The target is a DUF2584 domain-containing protein from the Terrabacteria group.

Target sequence: MGMPCEVNSILKLKPTQGYPTALKPEHSYIGQKEGYRLFPIDVPIPLVDQAWMAHADVIITKLTWAEGVTHLEFKLARLYPSPFSVKG

Starting antibody Fv, with heavy (H:) and light (L:) chains each numbered sequentially: VH: EVQLVQSGAEVKKPGESLKISCKGSGYNFADHYVGWVRQMPGKGLEWMGLILPGSGLTEYSPSFQGQVTISADKSITTAYLQWSSLKASDTAMYYCARTRTKYFWLIDSWGQGTLVTVSS VL: DIVMTQTPLSSPVTLGQPASISCRSSQSLLTDEGDTILSWLQQRPGQPPRLLIYEASKRFSGVPDRFSGSGAGTDFTLKISRVEAEDVGVYYCMQSLQFPFTFGGGTKVEIK

The predicted pose of the binder on its target:
């Protein structure tokens, strides 16, 4: 009960959750996930779209919990040469 | 009752710094985004960016990245928009707005505006 | 960025007559839950904007029922069934589906 959060190894976002329309170097983006979740901070993790395709590594630079939502600030770490499915 | 009260009009010269304020009341300030909108004289509305005051989490519209700084002090329920060096092209009305979301963003309350005039 | 295009730029109307304002987005504003993330704002002369319509067709609290919104996907309409003197101002459509939020260019409603 105290800290029941699972640490996520990917950042999956729908467009309405803040999936960026374009990933630009040096740009910061806001993402949102329902519930209070944990993500690795300051390390690259895959950014995954609604279709479970990974396109890039991003770095989450800030994470906060408010109003039942996890709010994230992230930036591009690197674009993949080819996207890949994380569902296998 | 939600209120956003902005600081008064400013008359400045190019090159001067400026920080304008937006004080929120009637809601949990730290947990709701505050957005900033520019309206140049005789023009429409432009989204500048927003902040979540509780954490300092920010996003800027690409046109305004590096042009302004958005900040907040949750202890006095106040958000800020600031320039390090004003240009004549910064002459505009600036609005703050409360932006709510649970997956879908909604602007449901606006400040009264702060007129900034920059002239040599 | 999602481009929002409004027509007309100016809508002079006779008191008591209807007004109709169109807005088009460069891409769909429909979510996978079926909501359309389009708002209409009113800016009276010398005042800040205020929310009239959200989710394309829902009137915000305190907005008279002579204001109505319709549309889905990329084409949207704001109607004022009978224009009153207090309705003079500029009307903006706005998408808030994704950052950066973007506005239409505005439609000025005025009494002739």
């Amino acid at each position: 009960m105290g800290m029941p959060c699972e640490v996520n190894s990917i950042l999956k976002l729908k467009p309405t959750q803040g999936y960026p329309t374009a990933l630009k170097p040096e740009h910061s983006y806001i993402g949102q996930k329902e519930g209070y979740r944990l993500f690795p901070i300051d390390v690259p993790i895959p950014l995954v779209d609604q279709a479970w395709m990974a396109h890039a590594d991003v770095i989450i630079t800030k994470l906060t919990w408010a109003e039942g939502v996890t709010h994230l600030e992230f930036k591009l770490a690197r674009l993949y040469p080819s996207p890949f499915s994380v569902k296998g | 009752e939600v209120q956003l009260v902005q600081s008064g009009a400013e008359v400045k010269k190019p090159g001067e710094s400026l920080k304008i304020s937006c004080k929120g009341s009637g809601y949990n300030f730290a947990d709701h985004y505050v957005g900033w909108v520019r309206q140049m004289p005789g023009k429409g509305l432009e989204w500048m960016g927003l902040i979540l005051p509780g954490s300092g989490l920010t996003e800027y519209s690409p046109s305004f990245q590096g042009q302004v700084t958005i900040s907040a002090d949750k202890s006095i329920t106040t958000a800020y928009l600031q320039w390090s060096s004003l240009k004549a092209s910064d002459t505009a009305m600036y609005y703050c707005a409360r932006t709510r979301t649970k997956y879908f963003w909604l602007i449901d309350s606006w400040g009264q505006g702060t007129l900034v005039t920059v002239s040599s | 960025d999602i481009v929002m295009t409004q027509t007309p730029l100016s809508s002079p109307v006779t008191l008591g007559q209807p007004a109709s304002i169109s807005c088009r987005s460069s891409q769909s504003l429909l979510t996978d839950e079926g909501d359309t993330i389009l708002s209409w704002l009113q800016q009276r002369p010398g005042q800040p904007p205020r929310l009239l319509i959200y989710e394309a067709s829902k009137r915000f609290s305190g907005v008279p029922d002579r204001f109505s919104g319709s549309g889905a996907g990329t084409d949207f309409t704001l109607k004022i069934s009978r224009v009153e003197a207090e309705d003079v101002g500029v009307y903006y459509c706005m998408q808030s589906l994704q950052f950066p939020f973007t506005f239409g260019g505005g439609t000025k409603v005025e009494i002739k």

Every outcome here comes from evaluating the interface in a predicted structure, so neither structures nor binding are measured.

The first step makes two replacements, H:Asp31Asn and H:Thr58Asn, and the binder is predicted to outperform the starting design. In CDR-H1, H:Asp31 rests against the target's Ala66 and Glu67, putting acid beside acid. Asparagine keeps that fit, drops the charge and hydrogen-bonds to Glu67. In CDR-H2, H:Thr58 only grazes the target, whereas H:Asn58 makes a backbone hydrogen bond to its Glu73. Either change could be responsible, and both are carried into the working design.

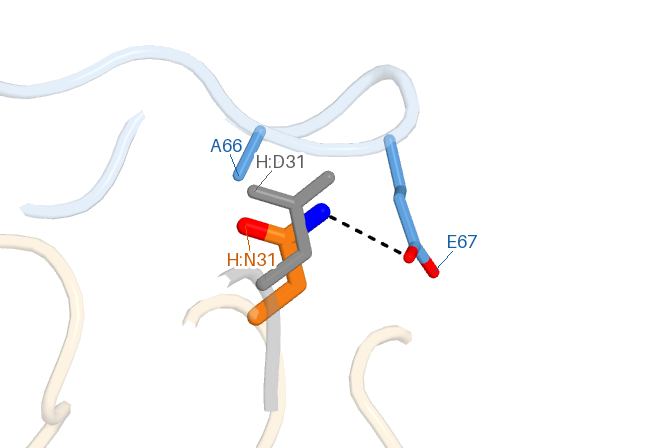
H:Asp31Asn beside target Ala66 and Glu67, with the old side chain gray, the new one orange and target residues blue. In every panel, a dashed line is a polar contact in that particular model; only those that persist from model to model count as bonds in the text.

H:Ser55Ala is predicted to benefit binding relative to the working design. This CDR-H2 position lies against target Thr64 both before and after. The serine hydroxyl has no hydrogen-bond partner on the target, so a plain methyl group may suit the spot better. A hydrogen bond from framework residue H:Gln65 to target His27 disappears, but the alanine is kept.

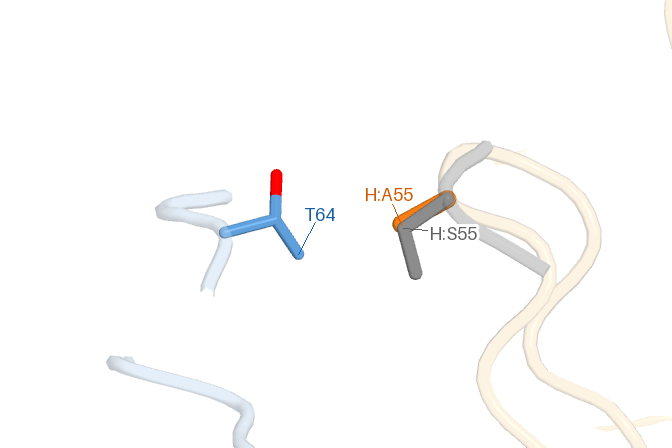
H:Ser55Ala next to target Thr64.

Next the binder is changed by H:Asn31Glu and L:Thr31Val, and predicted binding is impaired. The glutamate loses the hydrogen bond to target Glu67 and brings a negative charge close to it. In CDR-L1, valine only brushes target Thr16, where threonine sits snugly. Charge repulsion and looser contact are both plausible costs, and neither replacement stays.

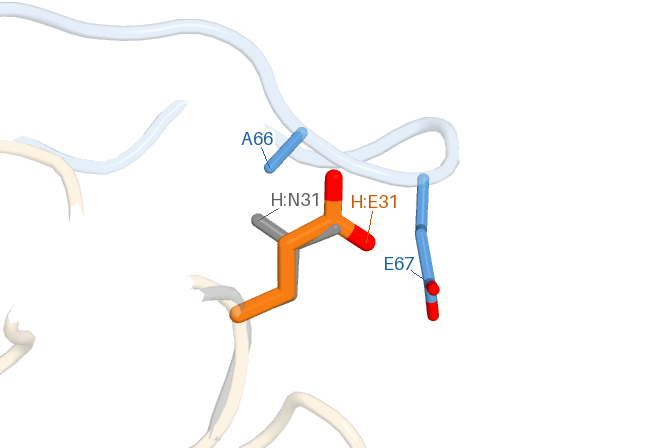
H:Asn31Glu with target Ala66 and Glu67.

When H:Tyr103Lys is introduced, the modelled complex is about as tight as before. This CDR-H3 residue is peripheral in either form: tyrosine skims target Gln32, and lysine skims Thr16 and Glu34. Elsewhere, H:Thr101 gains a hydrogen bond to target Gln32 and H:His32 meets Glu67, without a net benefit. The working design keeps its tyrosine.

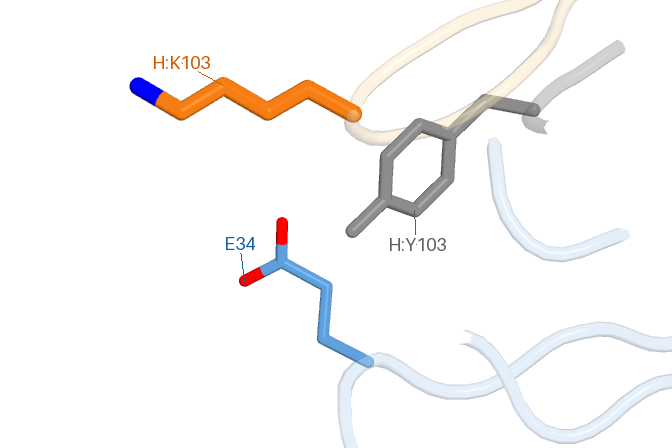
H:Tyr103Lys near target Glu34, with the old binder laid onto the new pose.

As a result of H:Asn58Thr and H:Phe104Tyr, predicted affinity is neither gained nor lost to any clear degree. Threonine preserves the bond to target Glu73, as makes sense for a bond made by the binder's backbone. In CDR-H3, H:Phe104 lies against target Thr16, Gln17 and Gln32, while tyrosine retains only Thr16. The replacements might each be neutral or might cancel out, and neither is adopted.

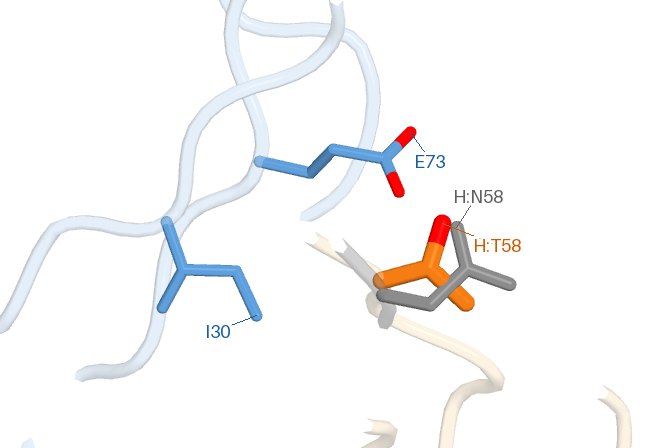
H:Asn58Thr alongside target Ile30 and Glu73.

With H:Leu57Thr and H:Lys102Val, the binder is predicted to underperform the working design by a wide margin. H:Leu57 in CDR-H2 nestles among Ile30, Lys62, His71, Leu72 and Glu73 on the target's strands, while H:Lys102 in CDR-H3 just reaches Gln32 and Val69. The variant cannot be placed reliably on the target, so its contacts are unknown. A shorter, more polar threonine probably fills the leucine's site poorly, though losing the lysine may also matter. Both are discarded.

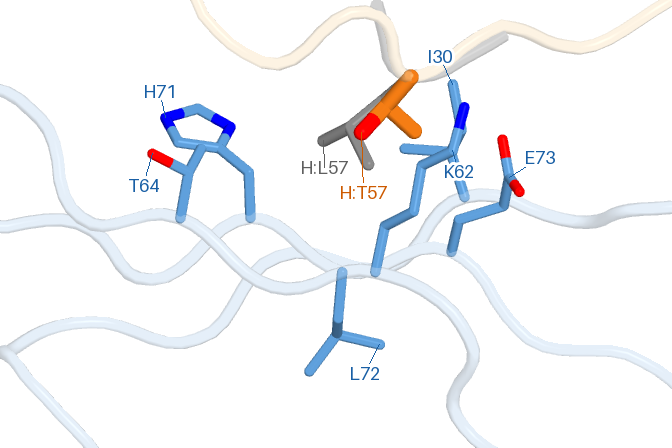
H:Leu57Thr laid onto the earlier design's pose, among target Ile30, Lys62, Thr64, His71, Leu72 and Glu73.

The pair H:Leu57Trp and H:Asn58Phe is expected to be highly detrimental to binding. Again no trustworthy arrangement of the complex emerges. The existing residues lie close against the target's strands, with H:Asn58 bonded through its backbone to Glu73, so there may be no room for bulky aromatic rings. The working design is unchanged.

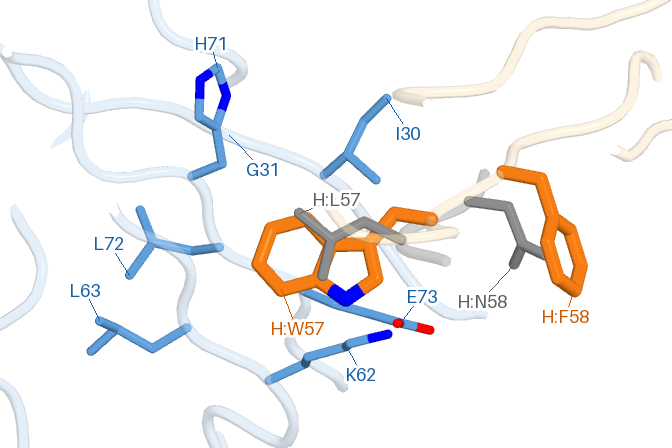
H:Leu57Trp and H:Asn58Phe with nearby target residues, including Ile30, Lys62, His71 and Glu73.

This step changes the binder by H:Lys102Trp alone, and what follows is weaker predicted binding. Lysine makes only glancing contact with target Gln32 and Val69, and tryptophan with Val69 alone, so the contacts do little to explain the loss. Perhaps a flexible, positive side chain suits a site that includes the target's acidic Glu34 and Glu67. The lysine stays.

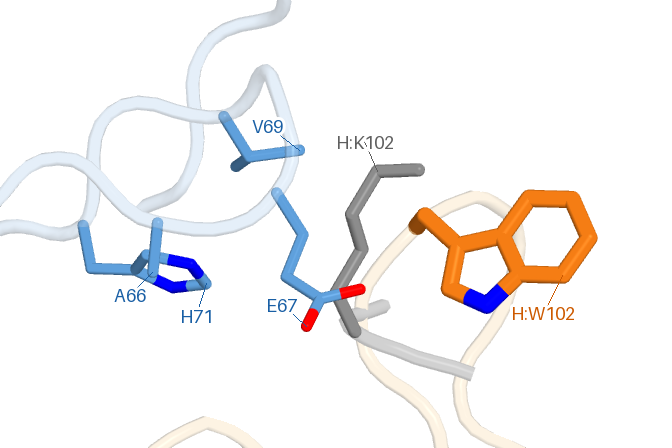
H:Lys102Trp near target Ala66, Glu67, Val69 and His71.

When H:Phe104Met is introduced, the computed complex is weaker. The phenylalanine ring spans target Thr16, Gln17 and Gln32, but methionine finds no lasting contact. Being hydrophobic is apparently not enough here, and a flat, rigid ring may hold its place better than a flexible chain. Methionine is set aside.

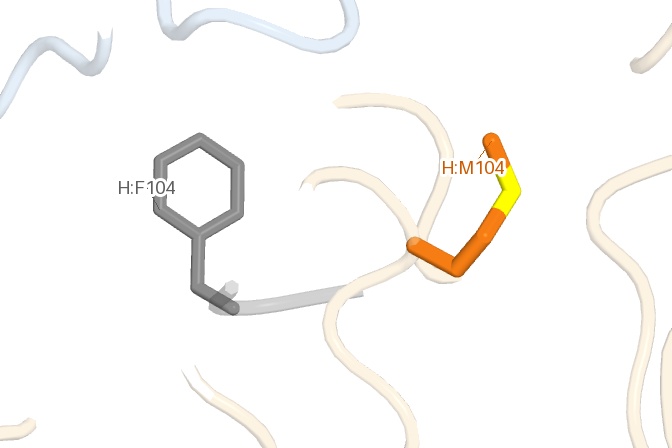
H:Phe104Met, with the old binder laid onto the new pose and no target residue close enough to draw.

As a result of H:Lys102Gln and H:Phe104Tyr, a great deal of predicted affinity is lost. Glutamine gives up the lysine's light touch on target Gln32 and Val69, and tyrosine again holds only Thr16. Because that tyrosine is tolerated alongside H:Asn58Thr, suspicion falls on removing the positive charge, as H:Lys102Trp also does. This step cannot separate the two replacements, and both are dropped.

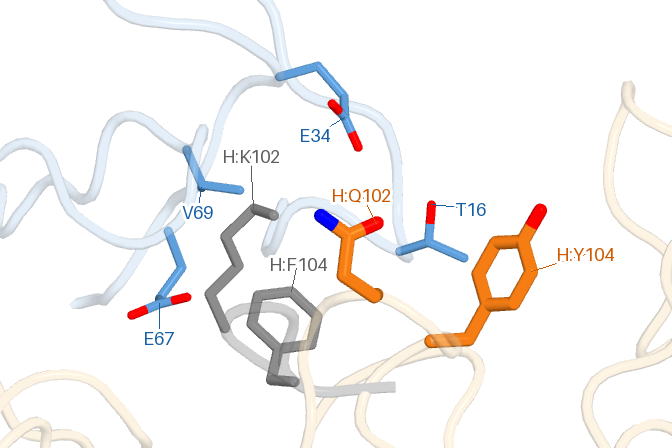
H:Phe104Tyr and H:Lys102Gln with target Thr16, Glu34, Glu67 and Val69, the old binder laid onto the new pose.

Given H:Asn28Thr and L:Leu97Thr, the binder is predicted to perform much like the working design. The CDR-H1 replacement loses only a faint contact with target Glu67. In CDR-L3, leucine's contact with target Pro15 gives way to a hydrogen bond between the backbones of L:Thr97 and target Thr16. H:Lys102 also gains a salt bridge to target Glu34. The exchanges seem to balance, and the pair is not carried forward.

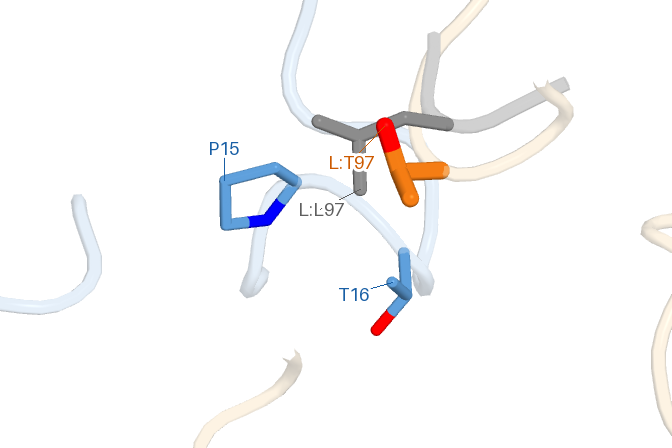
L:Leu97Thr beside target Pro15 and Thr16.

L:Thr31Asn is predicted to be detrimental to binding. Both side chains sit against target Thr16, and neighboring L:Asp32 even gains contact with target Lys14, so the contacts offer no clear reason. Threonine's compact, branched shape may fit this part of CDR-L1 better, and it is retained.

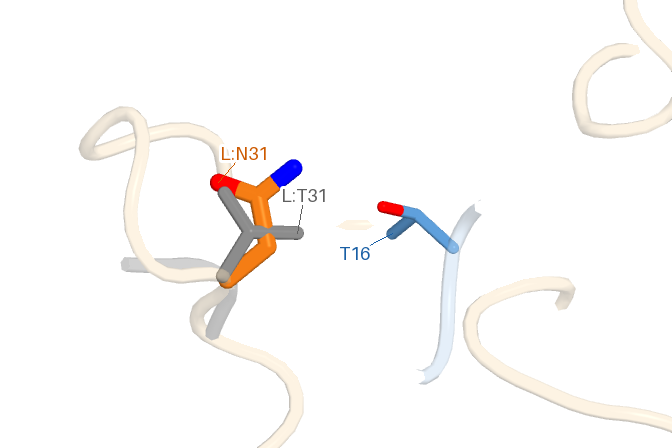
L:Thr31Asn next to target Thr16.

The binder is now changed by H:Tyr103Lys and H:Phe104Tyr together, and predicted binding is enhanced. H:Lys103 only skims target Gln32, like the tyrosine before it. H:Tyr104 keeps target Thr16 while releasing Gln17 and Gln32. Around them, H:Thr101 settles against Gln32 and hydrogen-bonds to it, H:His32 meets target Glu67, and L:Glu33 loses its salt bridge to target Lys14.

The same gains appear with H:Tyr103Lys alone, which is neutral, so they cannot be the whole explanation. H:Phe104Tyr likewise brings no net change when paired with H:Asn58Thr. The two neighbors may work together to seat CDR-H3, and both join the working design.

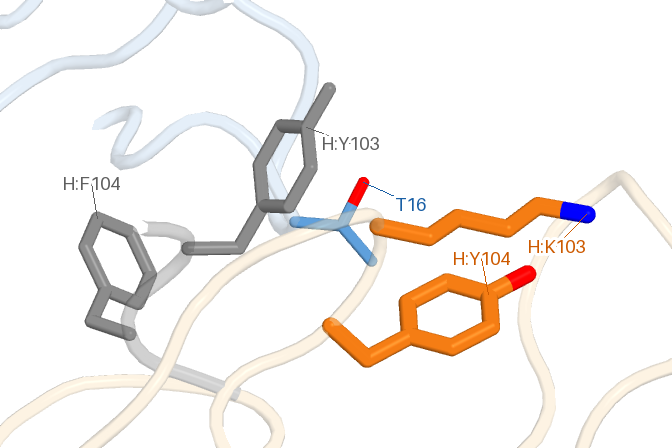
H:Phe104Tyr and H:Tyr103Lys near target Thr16, with the old binder laid onto the new pose.

When H:Asn31Asp and H:Thr101Leu are introduced, the modelled complex is weaker. Aspartate still touches target Ala66 but loses both its contact and its hydrogen bond with Glu67. Leucine stays against target Gln32, yet has no hydroxyl to bond with it. Each replacement removes a polar interaction, so either could account for the decline, and neither is kept.

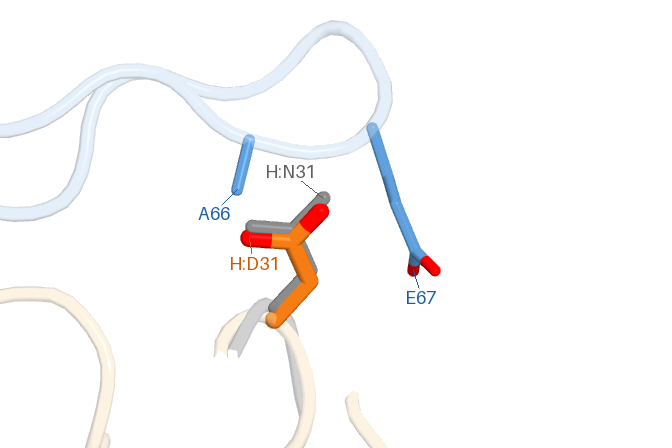
H:Asn31Asp beside target Ala66 and Glu67.

As a result of H:Asn58Thr and H:Trp105Pro, predicted affinity falls steeply. The backbone bond to target Glu73 again survives the threonine. In CDR-H3, however, H:Trp105 covers target Ile30 and Gln32, whereas proline merely grazes Thr16. Proline is the likelier cause, since it removes a broad aromatic surface and constrains the loop, while the threonine is tolerated in an earlier pairing. Both are rejected.

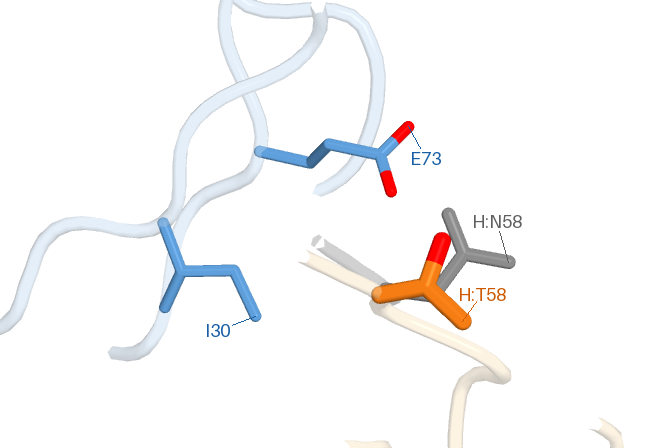
H:Asn58Thr with target Ile30 and Glu73.

The best design overall carries H:Asp31Asn, H:Ser55Ala, H:Thr58Asn, H:Tyr103Lys and H:Phe104Tyr. It is predicted to bind far better than the start, with moderate confidence in its modelled interface.

Final sequence: VH: EVQLVQSGAEVKKPGESLKISCKGSGYNFANHYVGWVRQMPGKGLEWMGLILPGAGLNEYSPSFQGQVTISADKSITTAYLQWSSLKASDTAMYYCARTRTKKYWLIDSWGQGTLVTVSS VL: DIVMTQTPLSSPVTLGQPASISCRSSQSLLTDEGDTILSWLQQRPGQPPRLLIYEASKRFSGVPDRFSGSGAGTDFTLKISRVEAEDVGVYYCMQSLQFPFTFGGGTKVEIK

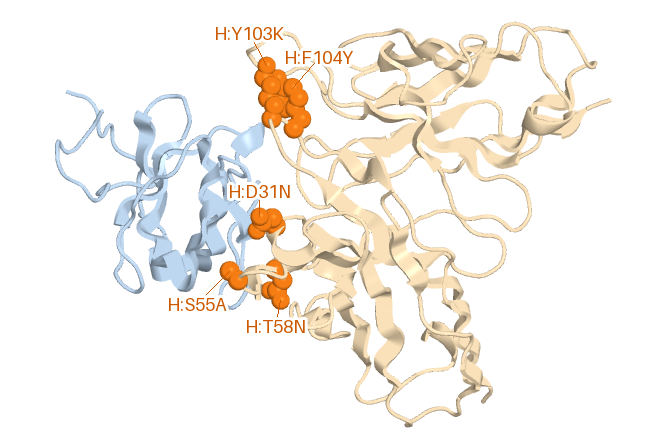
The whole final complex, with the target pale blue, the binder pale orange and side chains that differ from the start as orange spheres.

For this target, the predictions favor a heavy chain that fits closely against the strands. H:Leu57 supplies a medium-sized hydrophobic side chain against target Lys62, His71, Leu72 and Glu73, and H:Trp105 lays a large ring over Ile30 and Gln32. A small, nonpolar H:Ala55 suits target Thr64. Position H:104 does best with an aromatic ring at target Thr16, ideally tyrosine accompanied by H:Lys103.

Around those contacts, the favored design uses neutral hydrogen-bonding side chains: H:Asn31 for target Glu67, H:Thr101 for Gln32 and H:Tyr33 for His71. Position H:58 reaches target Glu73 through its backbone, which either asparagine or threonine can do. H:Glu59 bonds to the backbone of target Ile30, L:Thr31 rests on Thr16, and L:Asp32 pairs with Lys14, although H:Tyr33, H:Glu59 and L:Asp32 are never varied.

The predictions argue against methionine at H:104, swapping out L:Thr31, and replacing H:Lys102, however sparse its contacts look. On the less direct evidence of paired replacements, they also disfavor an acid at H:31, leucine at H:101, a small polar or very bulky residue at H:57, and proline in place of H:Trp105.